The target is a DUF2846 domain-containing protein from Gammaproteobacteria.

Target sequence: MPRTHTWIGLFLALACLQGCAHTDPLAGQPFFTEPVHTAPDTATVYFVRQYRQLSPQFITEVHVDGKSLGGLPTGGYFKVDLPAGVHRVRSNKTSILTDEATREFDLTVAAGKNYFVVDQDLWSEPKDGLTLGEMSNDIYRGSRHYFRWALLPEDAVVPYMPKYRLAKPADAK

Starting minibinder: MGFLINVEDLNDDEARIILVMMKDEVKLKKIQLKDPSEALGEPKEDIEKGKRIAKEIVKYLEERLA

This is the structural model for those sequences.
Amino acid sequence: MPRTHTWIGLFLALACLQGCAHTDPLAGQPFFTEPVHTAPDTATVYFVRQYRQLSPQFITEVHVDGKSLGGLPTGGYFKVDLPAGVHRVRSNKTSILTDEATREFDLTVAAGKNYFVVDQDLWSEPKDGLTLGEMSNDIYRGSRHYFRWALLPEDAVVPYMPKYRLAKPADAK
Amino acid sequence: MGFLINVEDLNDDEARIILVMMKDEVKLKKIQLKDPSEALGEPKEDIEKGKRIAKEIVKYLEERLA
Repeated sequence: MPRTHTWIGLFLALACLQGCAHTDPLAGQPFFTEPVHTAPDTATVYFVRQYRQLSPQFITEVHVDGKSLGGLPTGGYFKVDLPAGVHRVRSNKTSILTDEATREFDLTVAAGKNYFVVDQDLWSEPKDGLTLGEMSNDIYRGSRHYFRWALLPEDAVVPYMPKYRLAKPADAK
Repeated sequence: MGFLINVEDLNDDEARIILVMMKDEVKLKKIQLKDPSEALGEPKEDIEKGKRIAKEIVKYLEERLA
């Protein structure tokens, strides 16, 4: 397909203007304090976007069973209650350059439990068996970047969560 | 994609966009997360590898676009 340099230049200018207007999409959002246990009939799922990564400016849109939770910035989390059973999770990057870095997976949850589903950017292939959904690419001269959602144990995640802020939900406009 | 495309495959206009974004990313990371021990469960070696690769990519793009 032909590329137009005019559109790329225009998108860059627009991205710079938007960046200047909002430098921290989590500004003013409350920090995580403690996991809240759910009612017996639901699971509580924390979708966490880990600090770090080559691409903190990209927002990860998260959908569960076709419904948007909103955009998830680096250092943010969503907290959702889901009925027990299997749920379809889909995530997409939002960017002026990317079509989509889509990851889709099933998440099985049990009532009365907390789940920590963590979006990680890694420079080595994960071999811990915790990956729910993954993409990877050689981004530069053999350096392969792995983007994964992982189901991490609560005790591995909670100690770090006080640095994380609740992301704005989709309907908070 | 974020960085799902090899940066050597970018055209010059795309490379300029990525260079701006990567420089802003490095600046934001220095402000928001200065201590690797604050990373959620990641090995220190993986964190340092990512920082090194980011610097190499920025250097490559700057030289290419000079």

All structures and binding effects described here are computed predictions, not laboratory measurements.

## Design 1: E42Q

Modeling suggests that, with E42Q, the binder retains its affinity. Both glutamate and glutamine at this loop position hydrogen-bond to target Q50 and rest against L122, so the charge appears dispensable. Glutamine adds a bond to the target's D121 backbone and the pose shifts, but the starting sequence remains the parent.

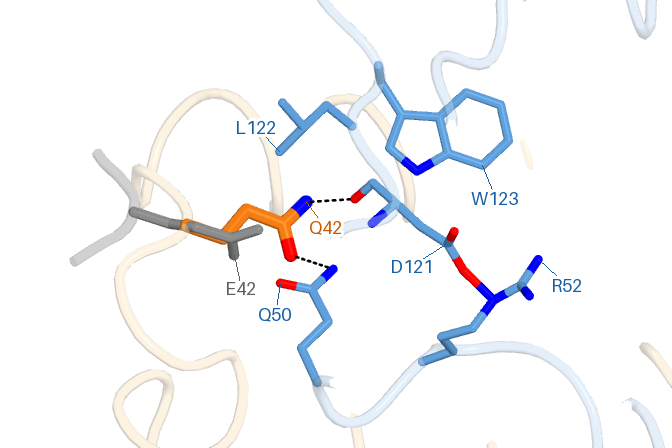
E42Q is shown with the old side chain in gray, the new in orange, and target Q50, D121 and L122 in blue. Each close-up shows one of several predicted models, with close polar atoms joined by dashes; a bond that most other predictions lack is treated as absent in the text.

## Design 2: I5Y and I47D

The polar substitutions I5Y and I47D leave predicted binding as it is. In the binder's N-terminal loop, I5 only grazes target N137 and I139, whereas Y5 bonds to N137 through its backbone. Position 47, in helix 2, goes from no stable contact to brushing target R52 and Q53. Neither change is kept.

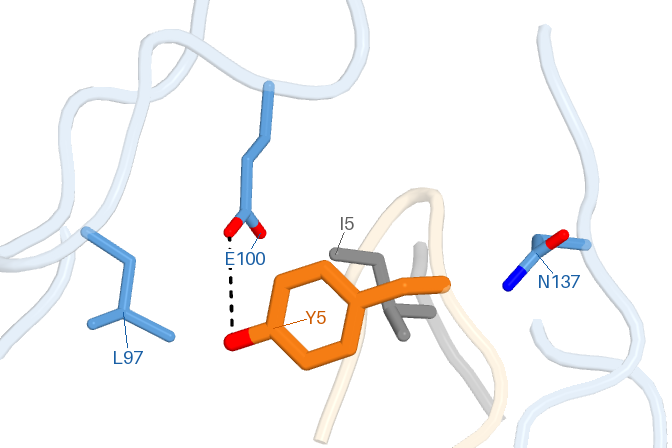
I5Y is shown with target L97, E100 and N137.

## Design 3: L4F and I5F

Applied together, L4F and I5F are predicted to be neutral. Position 4 stays against target M135 and trades A101 for S136, N137 and F147. F5 meets target E100 and takes over the backbone bond to N137. The pose shifts and binder E38 loses its salt bridge to target K163, possibly offsetting the added packing. The parent stands.

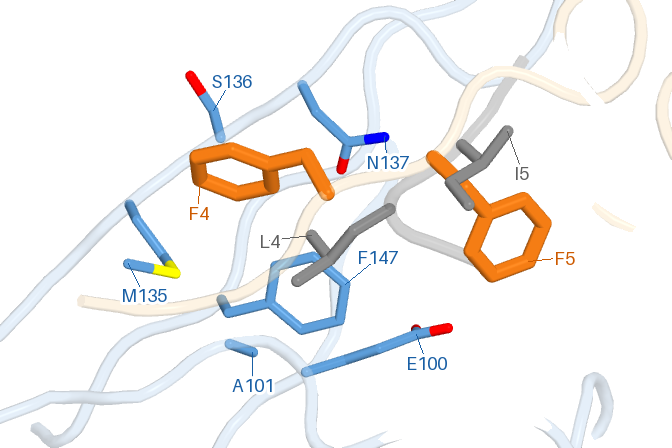
L4F and I5F are shown with target E100, M135, N137 and F147.

## Design 4: E8K

Should E8K be made, recognition of the target is expected to improve. The loop residue E8 lies against target Y140 and pairs with R141, while K8 has no lasting contact, so the local chemistry does not explain the gain. It may come from a shifted pose, in which binder D24 reaches target L54 and binder E25 packs and hydrogen-bonds with target W123. This design becomes the parent.

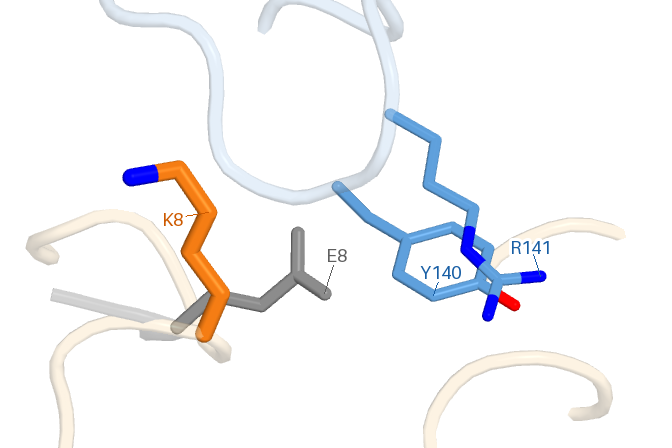
E8K is shown with target Y140 and R141.

## Design 5: E38Y and E42I

Modeling suggests that, with E38Y and E42I in the loop between its helices, the binder gains affinity. Y38 replaces a salt bridge to target K163 with packing against K163 and Y51. I42 gives up the hydrogen bond to target Q50 and sits against Q120 as well as L122. Nonpolar contact may suit this surface better than charge, though neither change can be credited alone. Both are carried forward.

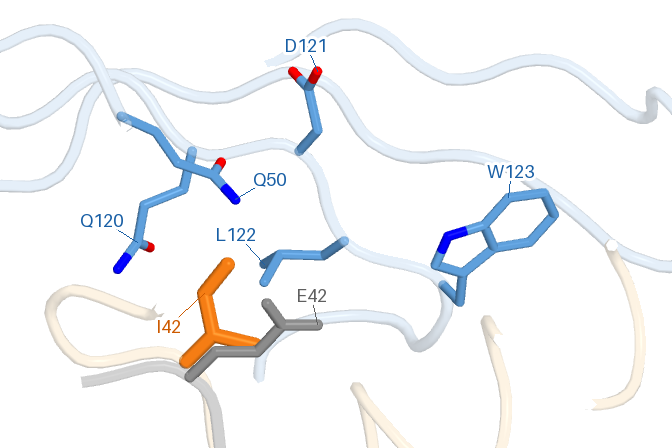
E42I is shown with target Q50, Q120 and L122.

## Design 6: L4D

The acidic substitution L4D leaves predicted binding unchanged. In this parent, L4 contributes a backbone hydrogen bond to target N137, which D4 merely brushes. The leucine therefore seems to matter little in this pose. The change is not kept.

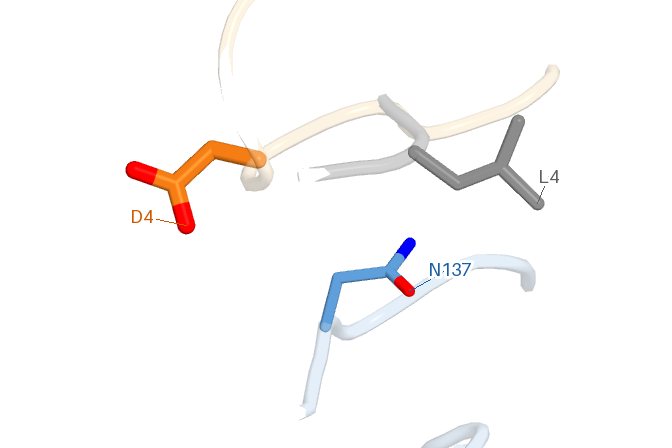
L4D is shown with target N137, the parent overlaid on the new pose.

## Design 7: G2K

Applied to the parent, G2K is predicted to be neutral. Glycine skims target L97 and T98, and lysine likewise skims T98 and E100 without forming a salt bridge. The chain end may be too mobile to hold a charge pair. G2 stays.

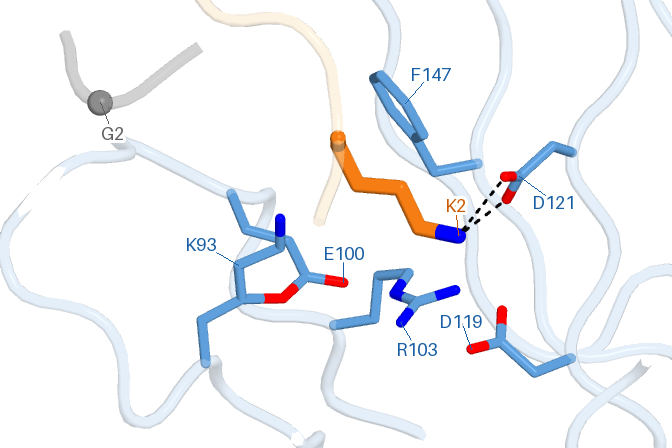
G2K is shown with target K93, E100, D119 and D121, the parent overlaid on the new pose.

## Design 8: E56V

Should E56V be made, recognition is expected to continue unaltered. Either side chain at this helix 2 position leans on target Y140, which suggests that the contact needs no charge. Contacts along the binder's N-terminal loop rearrange without net benefit, and the parent is retained.

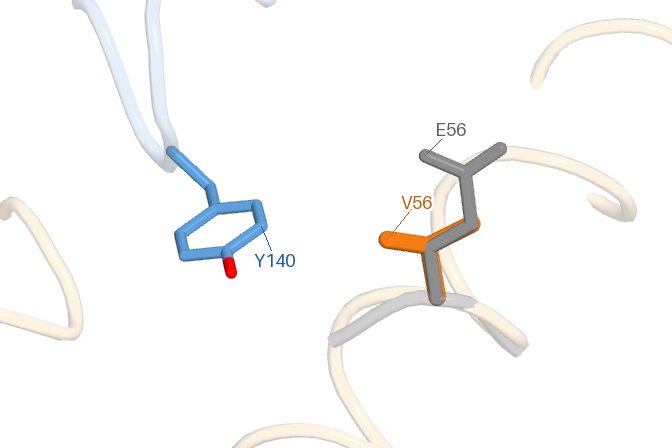
E56V is shown with target Y140.

## Design 9: G2K and F3R

With G2K and F3R, the modeled binder keeps its affinity. Position 2 loses its faint contacts, and R3, like F3, only grazes the target around L97. Neither new charge finds a partner, but there is little packing to lose. Both changes are set aside.

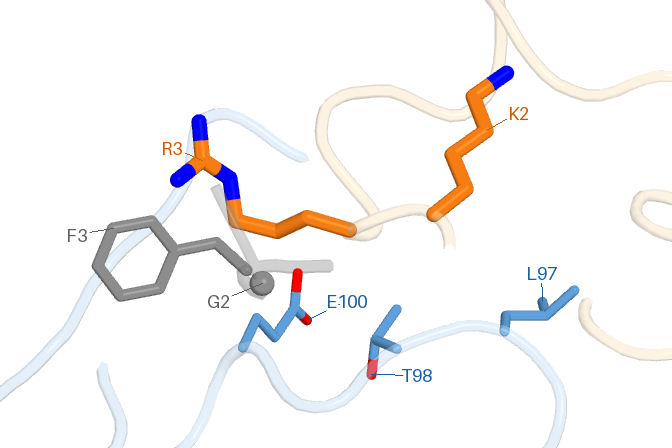
G2K and F3R are shown with target L97, T98 and E100, the parent overlaid on the new pose.

## Design 10: D46Y and K49L

The helix 2 changes D46Y and K49L greatly weaken predicted binding. D46 hydrogen-bonds to the backbone of target W123 and S124, K49 bonds to that of W123, and both lie against the tryptophan. Y46 keeps only the packing with target L122, and L49 hardly reaches the target. Losing the polar groups that hold this backbone is the likely cause, although the two effects cannot be separated. The parent stands.

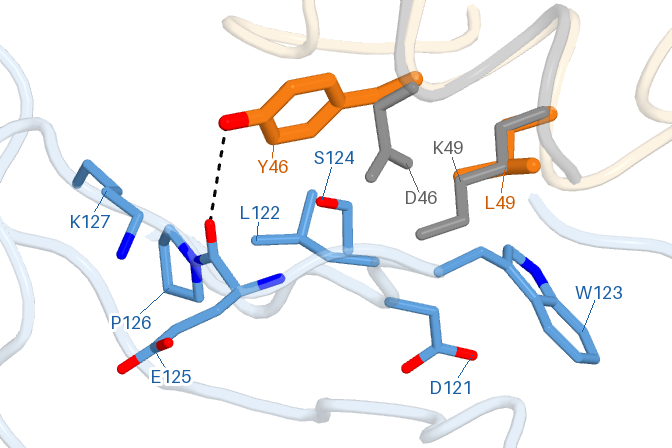
D46Y and K49L are shown with target L122, W123 and S124.

## Design 11: Y60Q

Applied to helix 2, Y60Q is predicted to be detrimental. Glutamine still touches target Y140 and even adds a hydrogen bond, but it probably cannot replace the broad surface of an aromatic ring. The binder's N-terminal loop also loses hydrogen bonds to target N137 and D138. Y60 stays.

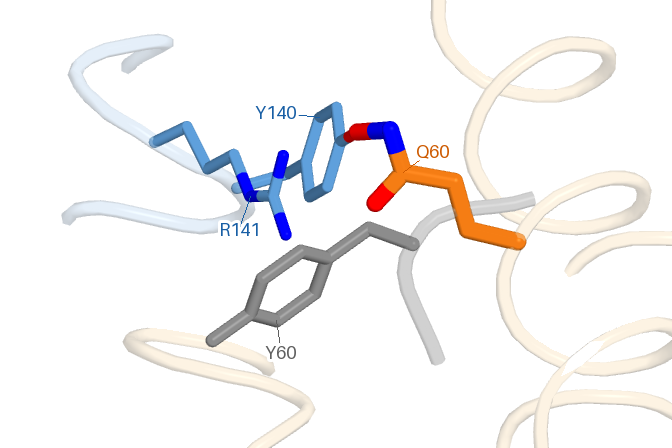
Y60Q is shown with target Y140 and R141.

## Design 12: G41S and I57L

Should G41S and I57L be made, recognition is expected to deteriorate sharply. G41 lightly touches target Q120, whereas S41 bonds to the target's A156 backbone. L57 meets target Y140 as isoleucine does, yet contacts with target L97, N137 and D138 are lost elsewhere. The loop may need glycine's flexibility, or the helix isoleucine's shape. Neither change is kept.

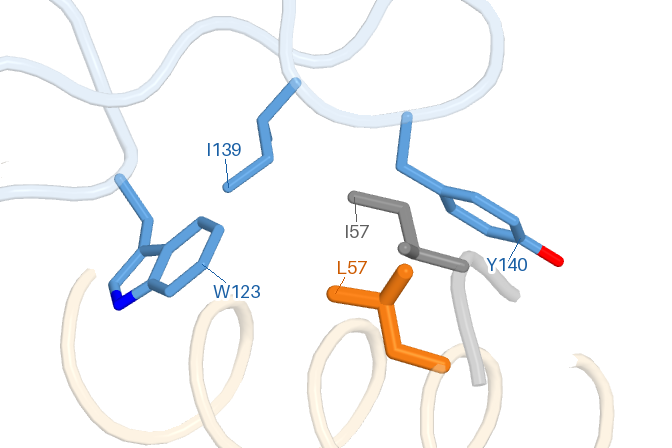
I57L is shown with target W123, I139 and Y140.

## Design 13: F3L and L4F

Modeling suggests that, with F3L and L4F, affinity is preserved. Position 3 moves from grazing target L97 to packing against I139. F4 replaces a backbone bond with broad contact across target S95, D99, E100, A101, N137 and F147. More contact need not mean stronger predicted binding, and the parent is retained.

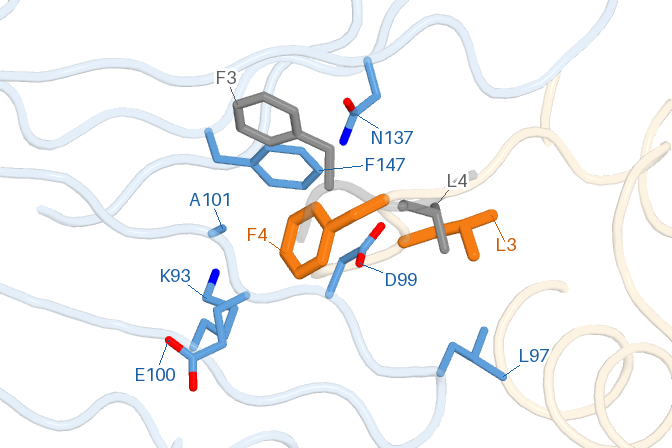
F3L and L4F are shown with target L97, A101, N137 and F147.

## Design 14: L4M

The conservative change L4M leaves predicted binding as it is. In place of leucine's backbone bond to target N137, methionine settles against M135, N137 and F147. With aspartate and phenylalanine also tolerated, position 4 appears permissive. L4 stays.

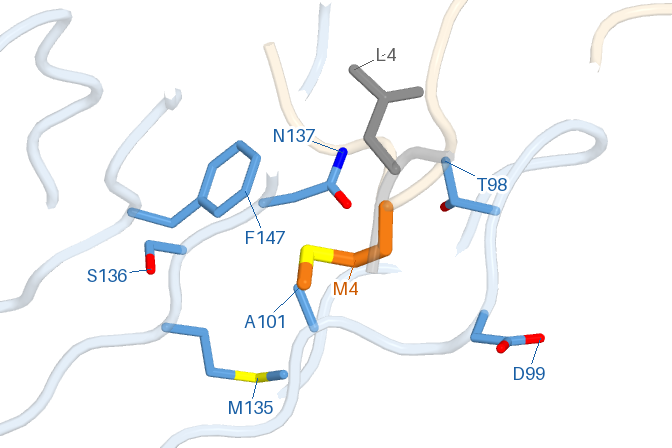
L4M is shown with target M135, N137 and F147.

## Design 15: I57T

Applied to the parent, I57T is predicted to impair binding. Isoleucine packs against target Y140, which the smaller, polar threonine scarcely reaches. Binder N6 also loses its hold on target D138, suggesting that hydrophobic bulk here helps seat the N-terminal loop. I57 is retained.

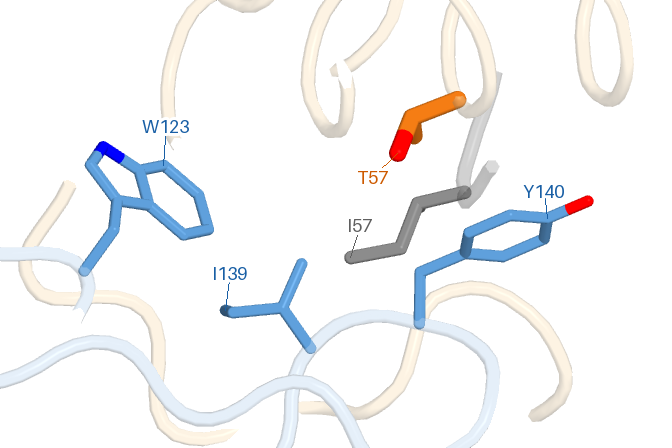
I57T is shown with target W123, I139 and Y140.

## Design 16: I5F and I18A

Should I5F and I18A be made, recognition is expected to improve. Where I5 makes only glancing contact, F5 lies against target L97, T98 and I139 and bonds to N137 through its backbone. In helix 1, A18 largely releases target L97. Alanine may make room for the ring, which would fit the neutral results for aromatic residues at position 5 when I18 is present, but neither change is tested alone. Both enter the parent.

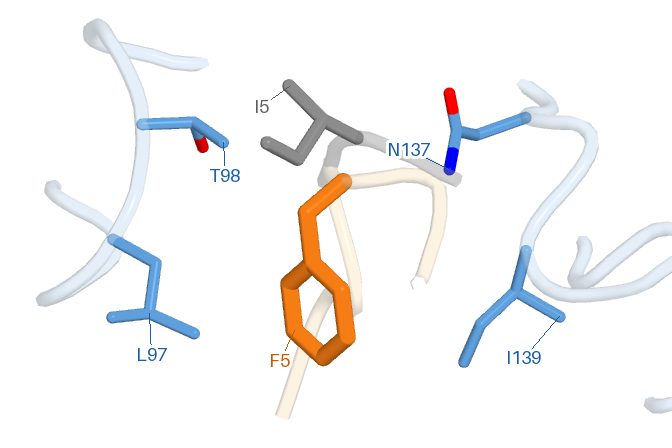
I5F is shown with target L97, T98, N137 and I139, the previous parent overlaid on the new pose.

## Design 17: G50M

Modeling suggests that, with G50M, the binder loses much of its affinity. G50, in helix 2, just brushes target W123. Methionine presses against that residue, while binder E25 loses both its packing and its hydrogen bond there. The new side chain seems to displace a more useful interaction, and the change is dropped.

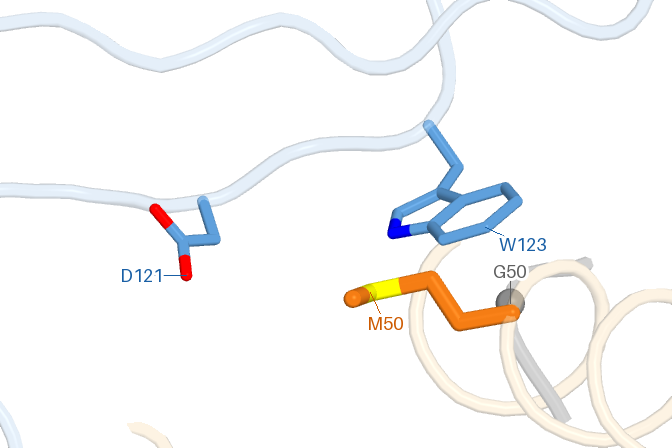
G50M is shown with target D121 and W123.

## Design 18: G50H

The aromatic substitution G50H severely weakens predicted binding. Unlike glycine, histidine packs and hydrogen-bonds with target W123. However, binder F3 loses its packing with that tryptophan, binder E25 its hydrogen bond, and binder D24 its salt bridge to target R52. Since polar and nonpolar replacements both fare badly, size is the likely problem. G50 stays.

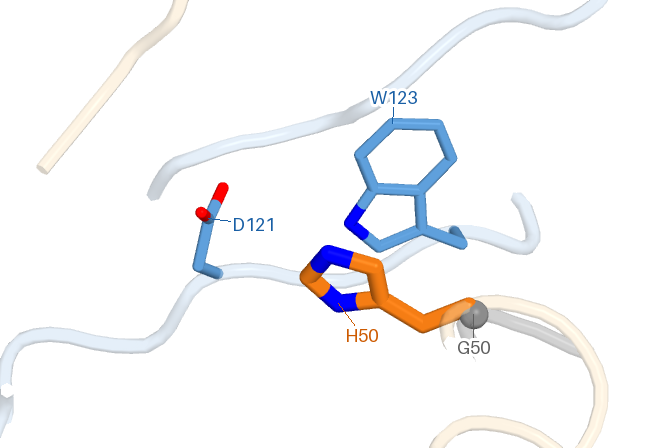
G50H is shown with target D121 and W123.

## What the target wants

The best design overall is design 16, which carries I5F, E8K, I18A, E38Y and E42I. It is predicted to bind far better than the start, with a confidently modeled interface.

Final sequence: MGFLFNVKDLNDDEARIALVMMKDEVKLKKIQLKDPSYALGIPKEDIEKGKRIAKEIVKYLEERLA

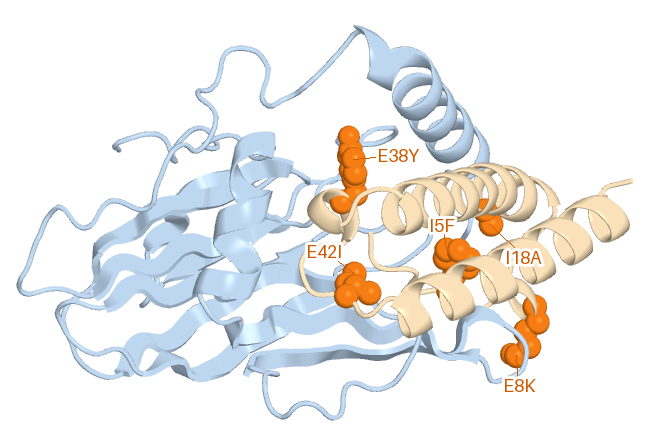
The final complex is shown with the target in pale blue, the binder in pale orange, and side chains that differ from the start as orange spheres.

The predictions favor a binder that surrounds target W123 without crowding it. On the binder, this means hydrogen-bonding side chains at E25, D46 and K49, and glycine at position 50. Target I139 and Y140 favor the binder's hydrophobic I57 and aromatic Y60, alongside hydrogen bonds from binder residues 5 to 7 to the target's N137–I139 strand. The models also prefer binder F5 paired with a small A18, aromatic Y38 paired with aliphatic I42, and lysine over glutamate at position 8.

Binder positions 2 to 4, 47 and 56 tolerate the changes tried. The predictions argue against bulk at position 50, small or nonaromatic polar replacements at 57 or 60, the pairing of G41S with I57L, and exchanging D46 and K49 together for more hydrophobic residues.